# A nanobody against a DUF1353 domain-containing protein

The surface this nanobody covers on its target, a DUF1353 domain-containing protein from Pseudomonas, is largely helical and nonpolar, with loops and charged side chains at its edge.

Target sequence: MPFRSDLIVKAVNGSPLWDLVRPLFFVTANGRPVTVPAGYRTDLASVPRPVWWLVPRDDEMARRPAVVHDYIYTNLTRKFTKAEADLVFYQALQEEGMHKPLAWLMYSAVRIGGRGNWSA

Starting nanobody sequence: QVQLQESGGGLVQAGGSLRLSCAASGRTSGNLMMAWFRQTPGKEREFVAAIILGNGVTLYADSVKGRLTISRGNAKNTVSLQMNVLKPDDTAVYYCAAATLDSRYGFEYWGQGTQVTVSS

Residues are numbered sequentially along each chain, not by an antibody scheme. All structures and binding effects here are model predictions, and experiments might show something different.

In the starting complex, the binder's CDR1 and CDR2 lie against a target helix bearing W104, L105, S108, A109 and I112. CDR3 and the framework cover the target's P50, W53 and L54, and CDR3 also reaches A109, I112, R49 and D43. Every mutation is made in the binder, and each variant is compared with the reference, the best design up to that point.

## I52F

Introducing I52F decreases the binder's predicted affinity. In CDR2, I52 rests against the target's L105, S108 and A109, and phenylalanine meets the same residues. Elsewhere, binder L101 gains target P48, but binder N55 leaves target I112 and binder R104 loses its salt bridge to target D43. The larger ring may be accommodated at its neighbours' expense.

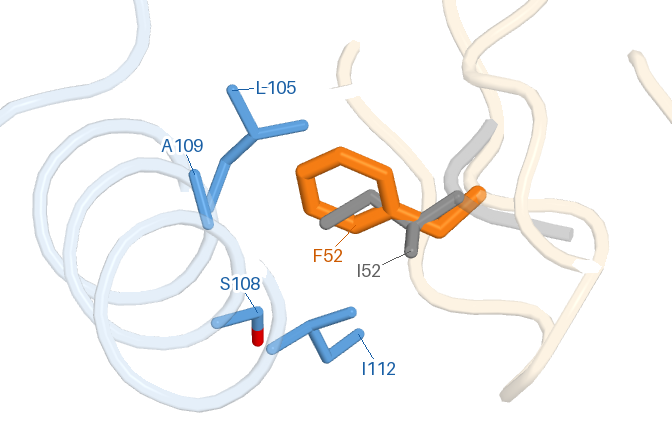
I52F beside target L105, S108, A109 and I112, with the old side chain gray, the new one orange and target residues blue. Dashes in these pictures mark polar contacts in a single prediction; the text follows the consensus of the predictions, so the two can differ.

## V57G

Carrying V57G, the binder is predicted to bind worse than the reference. This CDR2 valine lies against the target's W104, L105 and S108, which glycine only grazes. Binder R104 also moves close to the like charge of target R49. Removing the side chain altogether probably sacrifices nonpolar contact and loosens the loop.

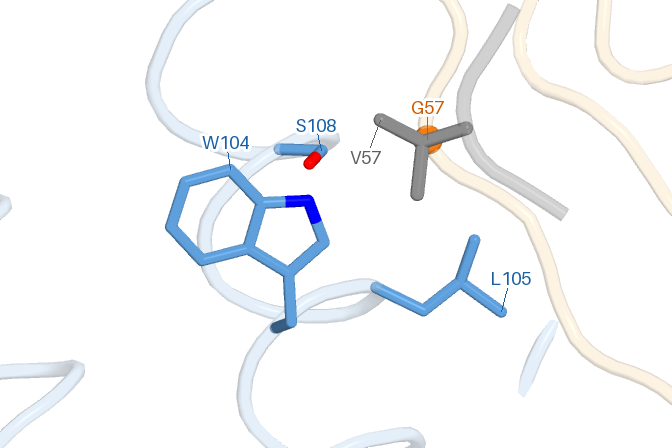
V57G with target W104, L105 and S108.

## Y105T

With Y105T, the binder is expected to hold the target about as firmly as before. The CDR3 tyrosine makes only glancing contact with the target's R49 and W53, and threonine still brushes R49. The ring seems to contribute little, and the reference stays as it is.

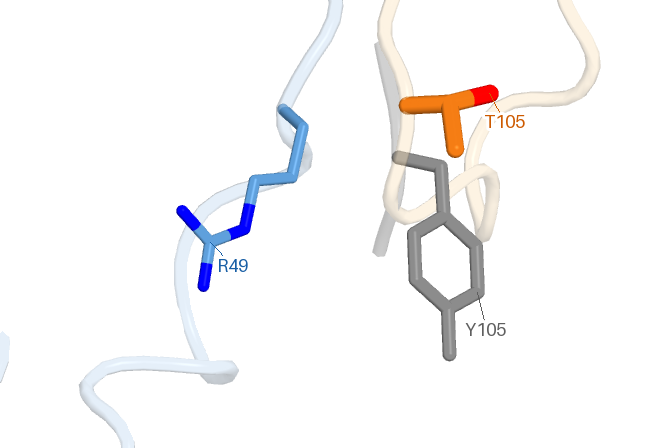
Y105T with target R49.

## F107M

The F107M mutant should, by prediction, bind much as the reference does. In CDR3, F107 covers the target's P50, W53 and L54, whereas methionine merely skims W53. The binder's framework W110 loses W53 as well. The contacts do not explain why these losses cost so little, and the mutation is not retained.

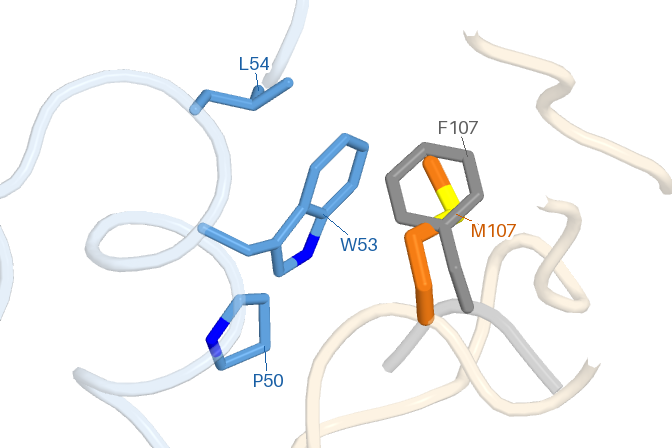
F107M with target P50, W53 and L54.

## N31D

Predicted binding goes down with N31D. The CDR1 asparagine sits against the target's I112, but the aspartate variant cannot be placed reliably on the target, so its contacts are unknown. Since the two side chains are nearly the same shape, a plausible cause is the cost of putting a charge beside a nonpolar residue.

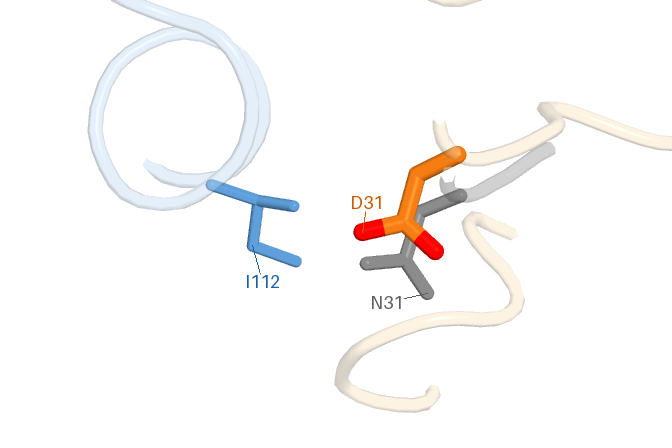
N31D with target I112.

## D102Y+G106A

The D102Y+G106A variant is predicted to associate about as readily as the reference. In CDR3, D102 has no persistent partner, while tyrosine reaches the target's S46, G113 and G114 and hydrogen-bonds to the G114 backbone. Alanine at 106, like glycine, stays marginal near target R49 and P50.

Meanwhile, binder L101, F107 and W110 lose target I112, L54 and W53, respectively. Gains and losses may cancel, and neither mutation is kept.

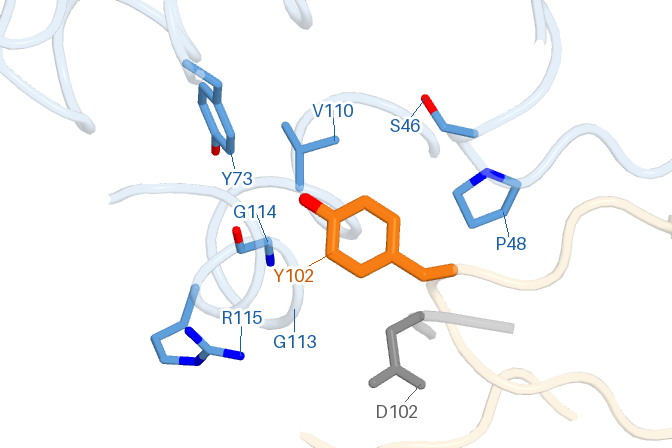
D102Y with nearby target residues, including S46, G113 and G114.

## L101Q

Introducing L101Q sharply decreases predicted affinity. The CDR3 leucine nestles against the target's A109 and I112, and with glutamine no dependable binding pose emerges. A polar amide on this patch would probably give up hydrogen bonds to water without finding replacements, which suggests that the leucine is a hydrophobic anchor.

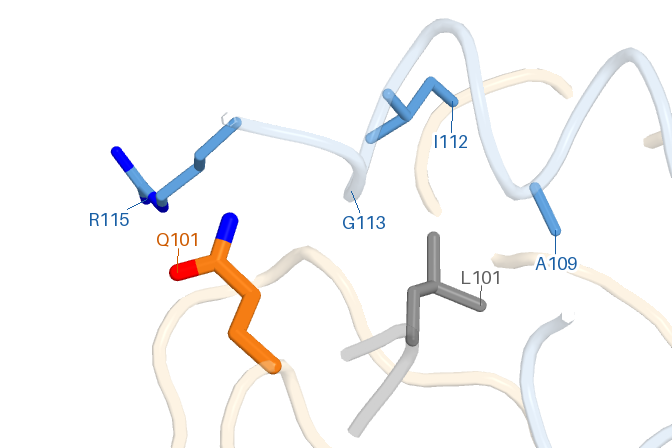
L101Q, laid onto the earlier design's pose, with target A109, I112, G113 and R115.

## V57A

Carrying V57A, the binder is predicted to bind better, and this variant becomes the reference. Of valine's target partners, W104, L105 and S108, alanine keeps L105. Nearby, binder N55 gains a hydrogen bond to target S108.

Read alongside V57G, this suggests an optimum in size. A methyl group may let CDR2 settle against the helix while preserving contact and backbone restraint that glycine lacks.

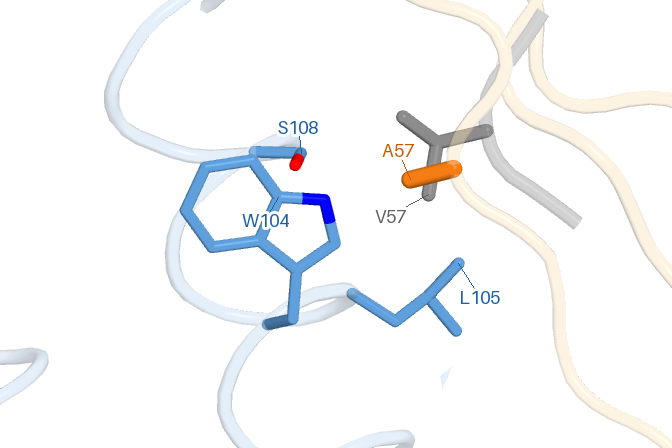
V57A with target W104, L105 and S108.

## I52L+D102S

With I52L+D102S, the binder is expected to hold the target less firmly. Leucine at 52 keeps the target's S108 and A109 but trades L105 for I112. In the current reference, binder D102 hydrogen-bonds to the backbone of target G114, a link that serine does not maintain. Binder A50 and W110 also lose target L54 and W53, respectively. Either the altered branching at 52 or the missing hydrogen bond could be responsible.

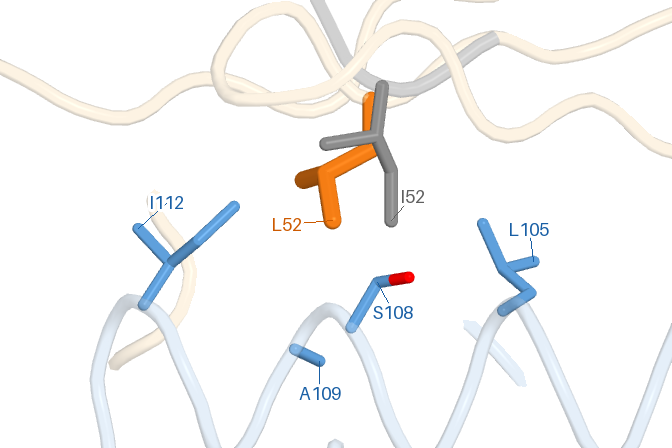
I52L with target L105, S108, A109 and I112.

## M33L

The M33L mutant should bind less avidly than the reference, according to the prediction. From CDR1, methionine reaches the target's L105, whereas leucine contacts P50 instead. Binder A50 loses target L54, and binder F107 loses target P50 and W53. Both side chains are nonpolar, so shape is the likelier cause: a flexible, unbranched chain may fit where a forked one disturbs its neighbours.

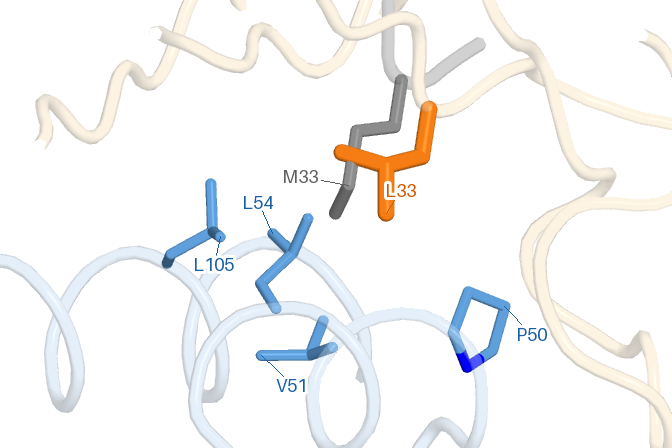
M33L with target P50, V51, L54 and L105.

## I52R

Predicted binding falls steeply with I52R. Isoleucine's seat on the target's L105, S108 and A109 gives way to a complex too uncertain to interpret. Arginine is long and charged, and this stretch of helix presumably offers neither room for it nor compensation for burying its charge.

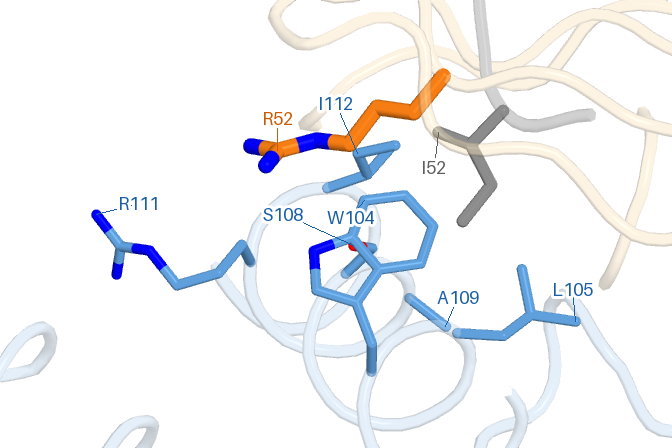
I52R with nearby target residues, including L105, S108, A109 and R111.

## N31M

The N31M variant is predicted to associate far less readily than the reference. N31 now only brushes the target's I112, yet methionine finds no lasting partner at all, and the interface shifts. Binder M33 exchanges target L105 for P50, A57 exchanges L105 for W104, A50 loses L54, and L32 gains P48.

Since aspartate also fares badly here, asparagine may help position CDR1 in a way its light contact does not reveal.

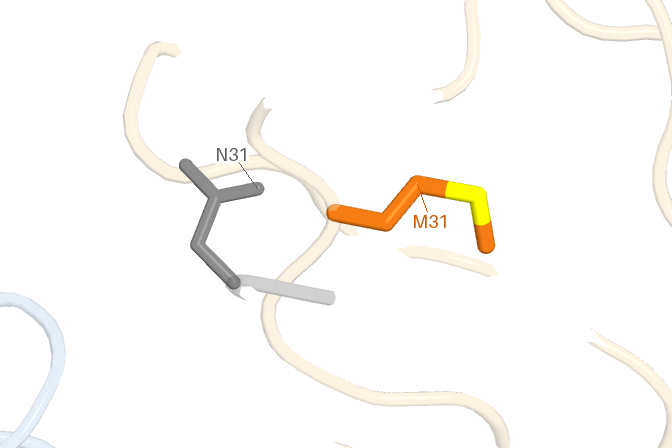
N31M, with the old binder laid onto the new pose and no target residue close enough to be drawn.

## G54A

Introducing G54A increases predicted affinity, and the mutation joins V57A in the reference. This CDR2 glycine hardly reaches the target's I112, whereas alanine rests against it. Elsewhere, binder M33 gains target P50 and binder A57 loses target L105. The added methyl group probably fills a small nonpolar gap, and it may also steady the loop.

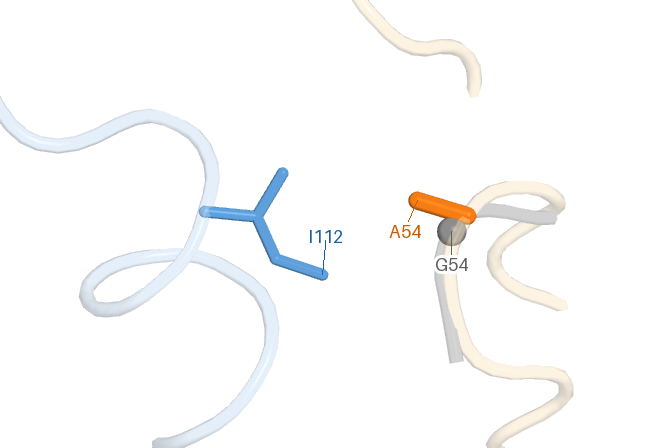
G54A with target I112.

## N31M+I52W

Carrying N31M+I52W, the binder is predicted to bind far worse. In the reference, N31 contacts the target's I112, and I52 contacts L105, S108 and A109; the double mutant yields no trustworthy pose. Tryptophan may crowd the helix, but N31M was already very damaging alone, so the effect of I52W cannot be separated out.

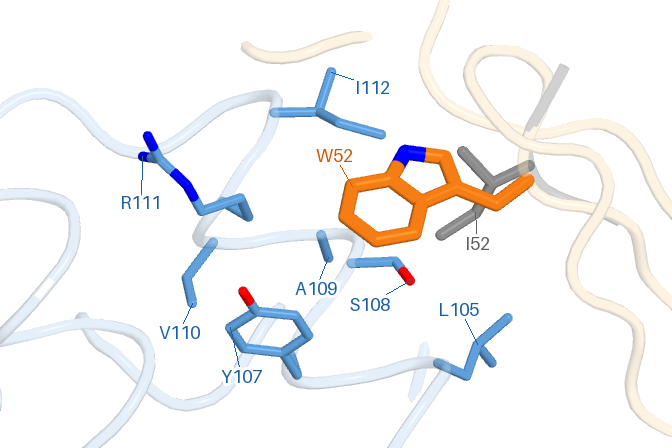
I52W, laid onto the earlier design's pose, with target residues including L105, S108, A109 and I112.

## S103E+R104D

With S103E+R104D, the binder is expected to hold the target more firmly, and both CDR3 mutations enter the reference. Before the change, S103 grazes the target's R49 and P50, while binder R104 forms a salt bridge with target D43 but lies near the positive R49. Afterwards, E103 has no consistent partner and D104 lightly touches target A45 and R49.

Binder L101 gains target P48 and a backbone-to-backbone hydrogen bond with target G114, although binder M33, A50 and L59 lose target P50, L54 and L105, respectively. Relief of repulsion near R49 and better seating of L101 may outweigh the lost salt bridge, but neither mutation can be credited alone.

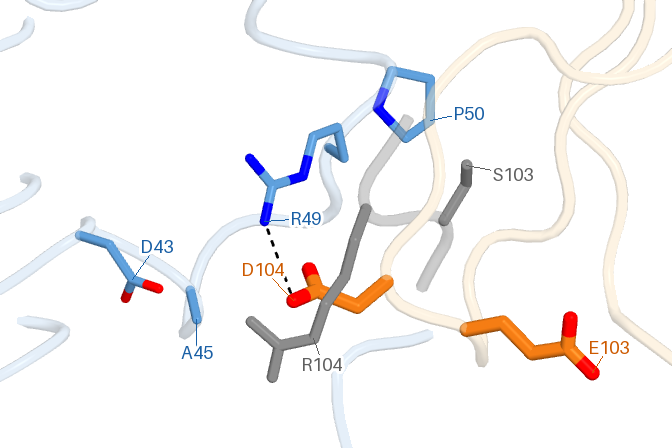
S103E+R104D with target D43, A45, R49 and P50.

## G106P

The G106P mutant should bind far less avidly, the prediction indicates. Glycine lies at the fringe of the target's R49, P50 and W53, and proline remains loosely near R49 and P50. Binder M33 even regains target P50, and A57 and L59 regain target L105, so the contacts do not account for the drop. Alanine was tolerated here alongside D102Y, which suggests that proline's constrained backbone is what disagrees with CDR3.

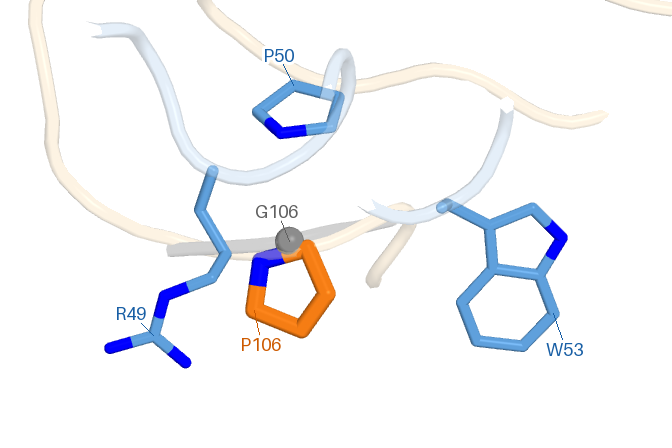
G106P with target R49, P50 and W53.

## I52Y+F107Y

Predicted binding drops heavily with I52Y+F107Y, and the binder adopts a different pose. Position 52 leaves the target's L105, S108 and A109 for R4. Position 107 leaves target P50 and W53 for G31 and P33, hydrogen-bonding to the G31 backbone. Added bulk and hydroxyl groups may be unwelcome on the original nonpolar surface, though the blame cannot be divided between the tyrosines.

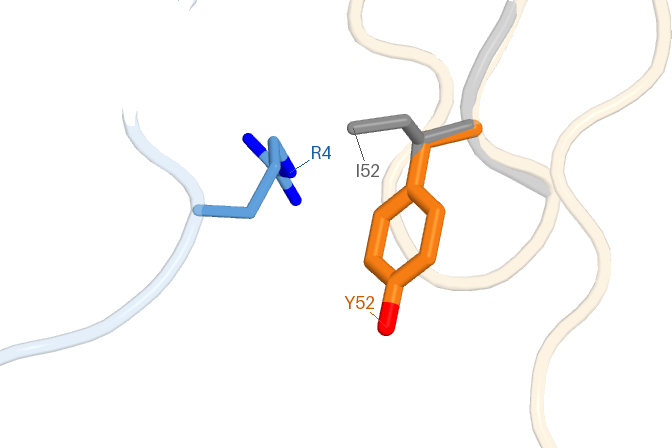
I52Y with target R4, the old binder laid onto the new pose.

## Y105L

The Y105L variant is predicted to associate less readily than the reference. Tyrosine and leucine alike make only faint contact with the target's R49 and P50, so the contacts leave the loss unexplained. Threonine was neutral in an earlier reference, hinting that a hydroxyl group suits this edge or that the surrounding loop now matters.

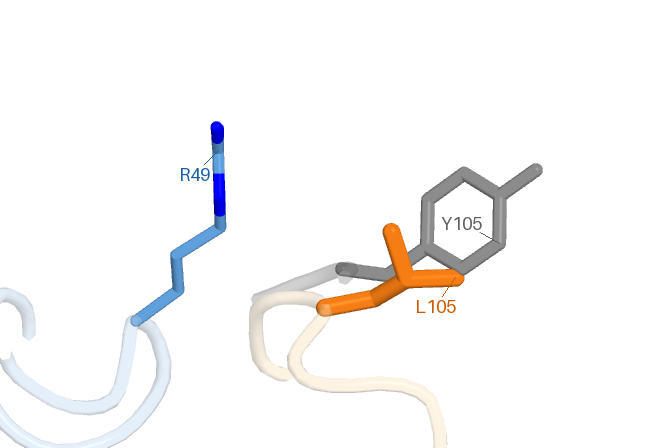
Y105L with target R49.

## The final design

The best design carries G54A+V57A+S103E+R104D. It is predicted to bind far better than the starting nanobody, and its interface is modelled with confidence.

Final sequence: QVQLQESGGGLVQAGGSLRLSCAASGRTSGNLMMAWFRQTPGKEREFVAAIILANGATLYADSVKGRLTISRGNAKNTVSLQMNVLKPDDTAVYYCAAATLDEDYGFEYWGQGTQVTVSS

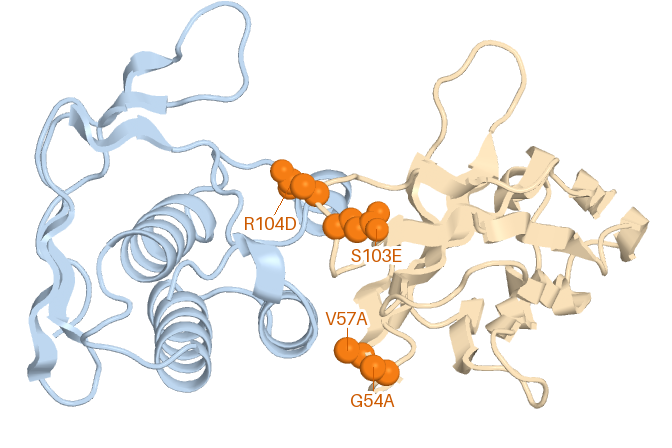
The whole final complex, with the target pale blue, the binder pale orange and side chains that differ from the start as orange spheres.

## What this target wants from a binder

The predictions favor closely fitted aliphatic side chains along the target helix from L105 to I112: isoleucine at binder position 52, methionine at 33 and leucine at 101, which also links by its backbone to target G114. Alanine suits binder positions 54 and 57. Asparagine is preferred at 31, and binder N55 supplies a hydrogen bond to target S108.

The binder's F37, F47, L59, A99, F107 and W110 cover the adjoining nonpolar patch around target P50, W53 and L54. Of these, only 107 is varied, and it tolerates methionine. Near target R49, the predictions favor the acidic pair at binder 103 and 104 over serine and arginine, even without the salt bridge to target D43.

They disfavor bulk or charge at binder position 52, a polar amide at 101, aspartate or methionine at 31, leucine at 33 or 105, glycine at 57 and proline at 106. Throughout, the fit of a side chain appears to matter more than how many target residues it touches.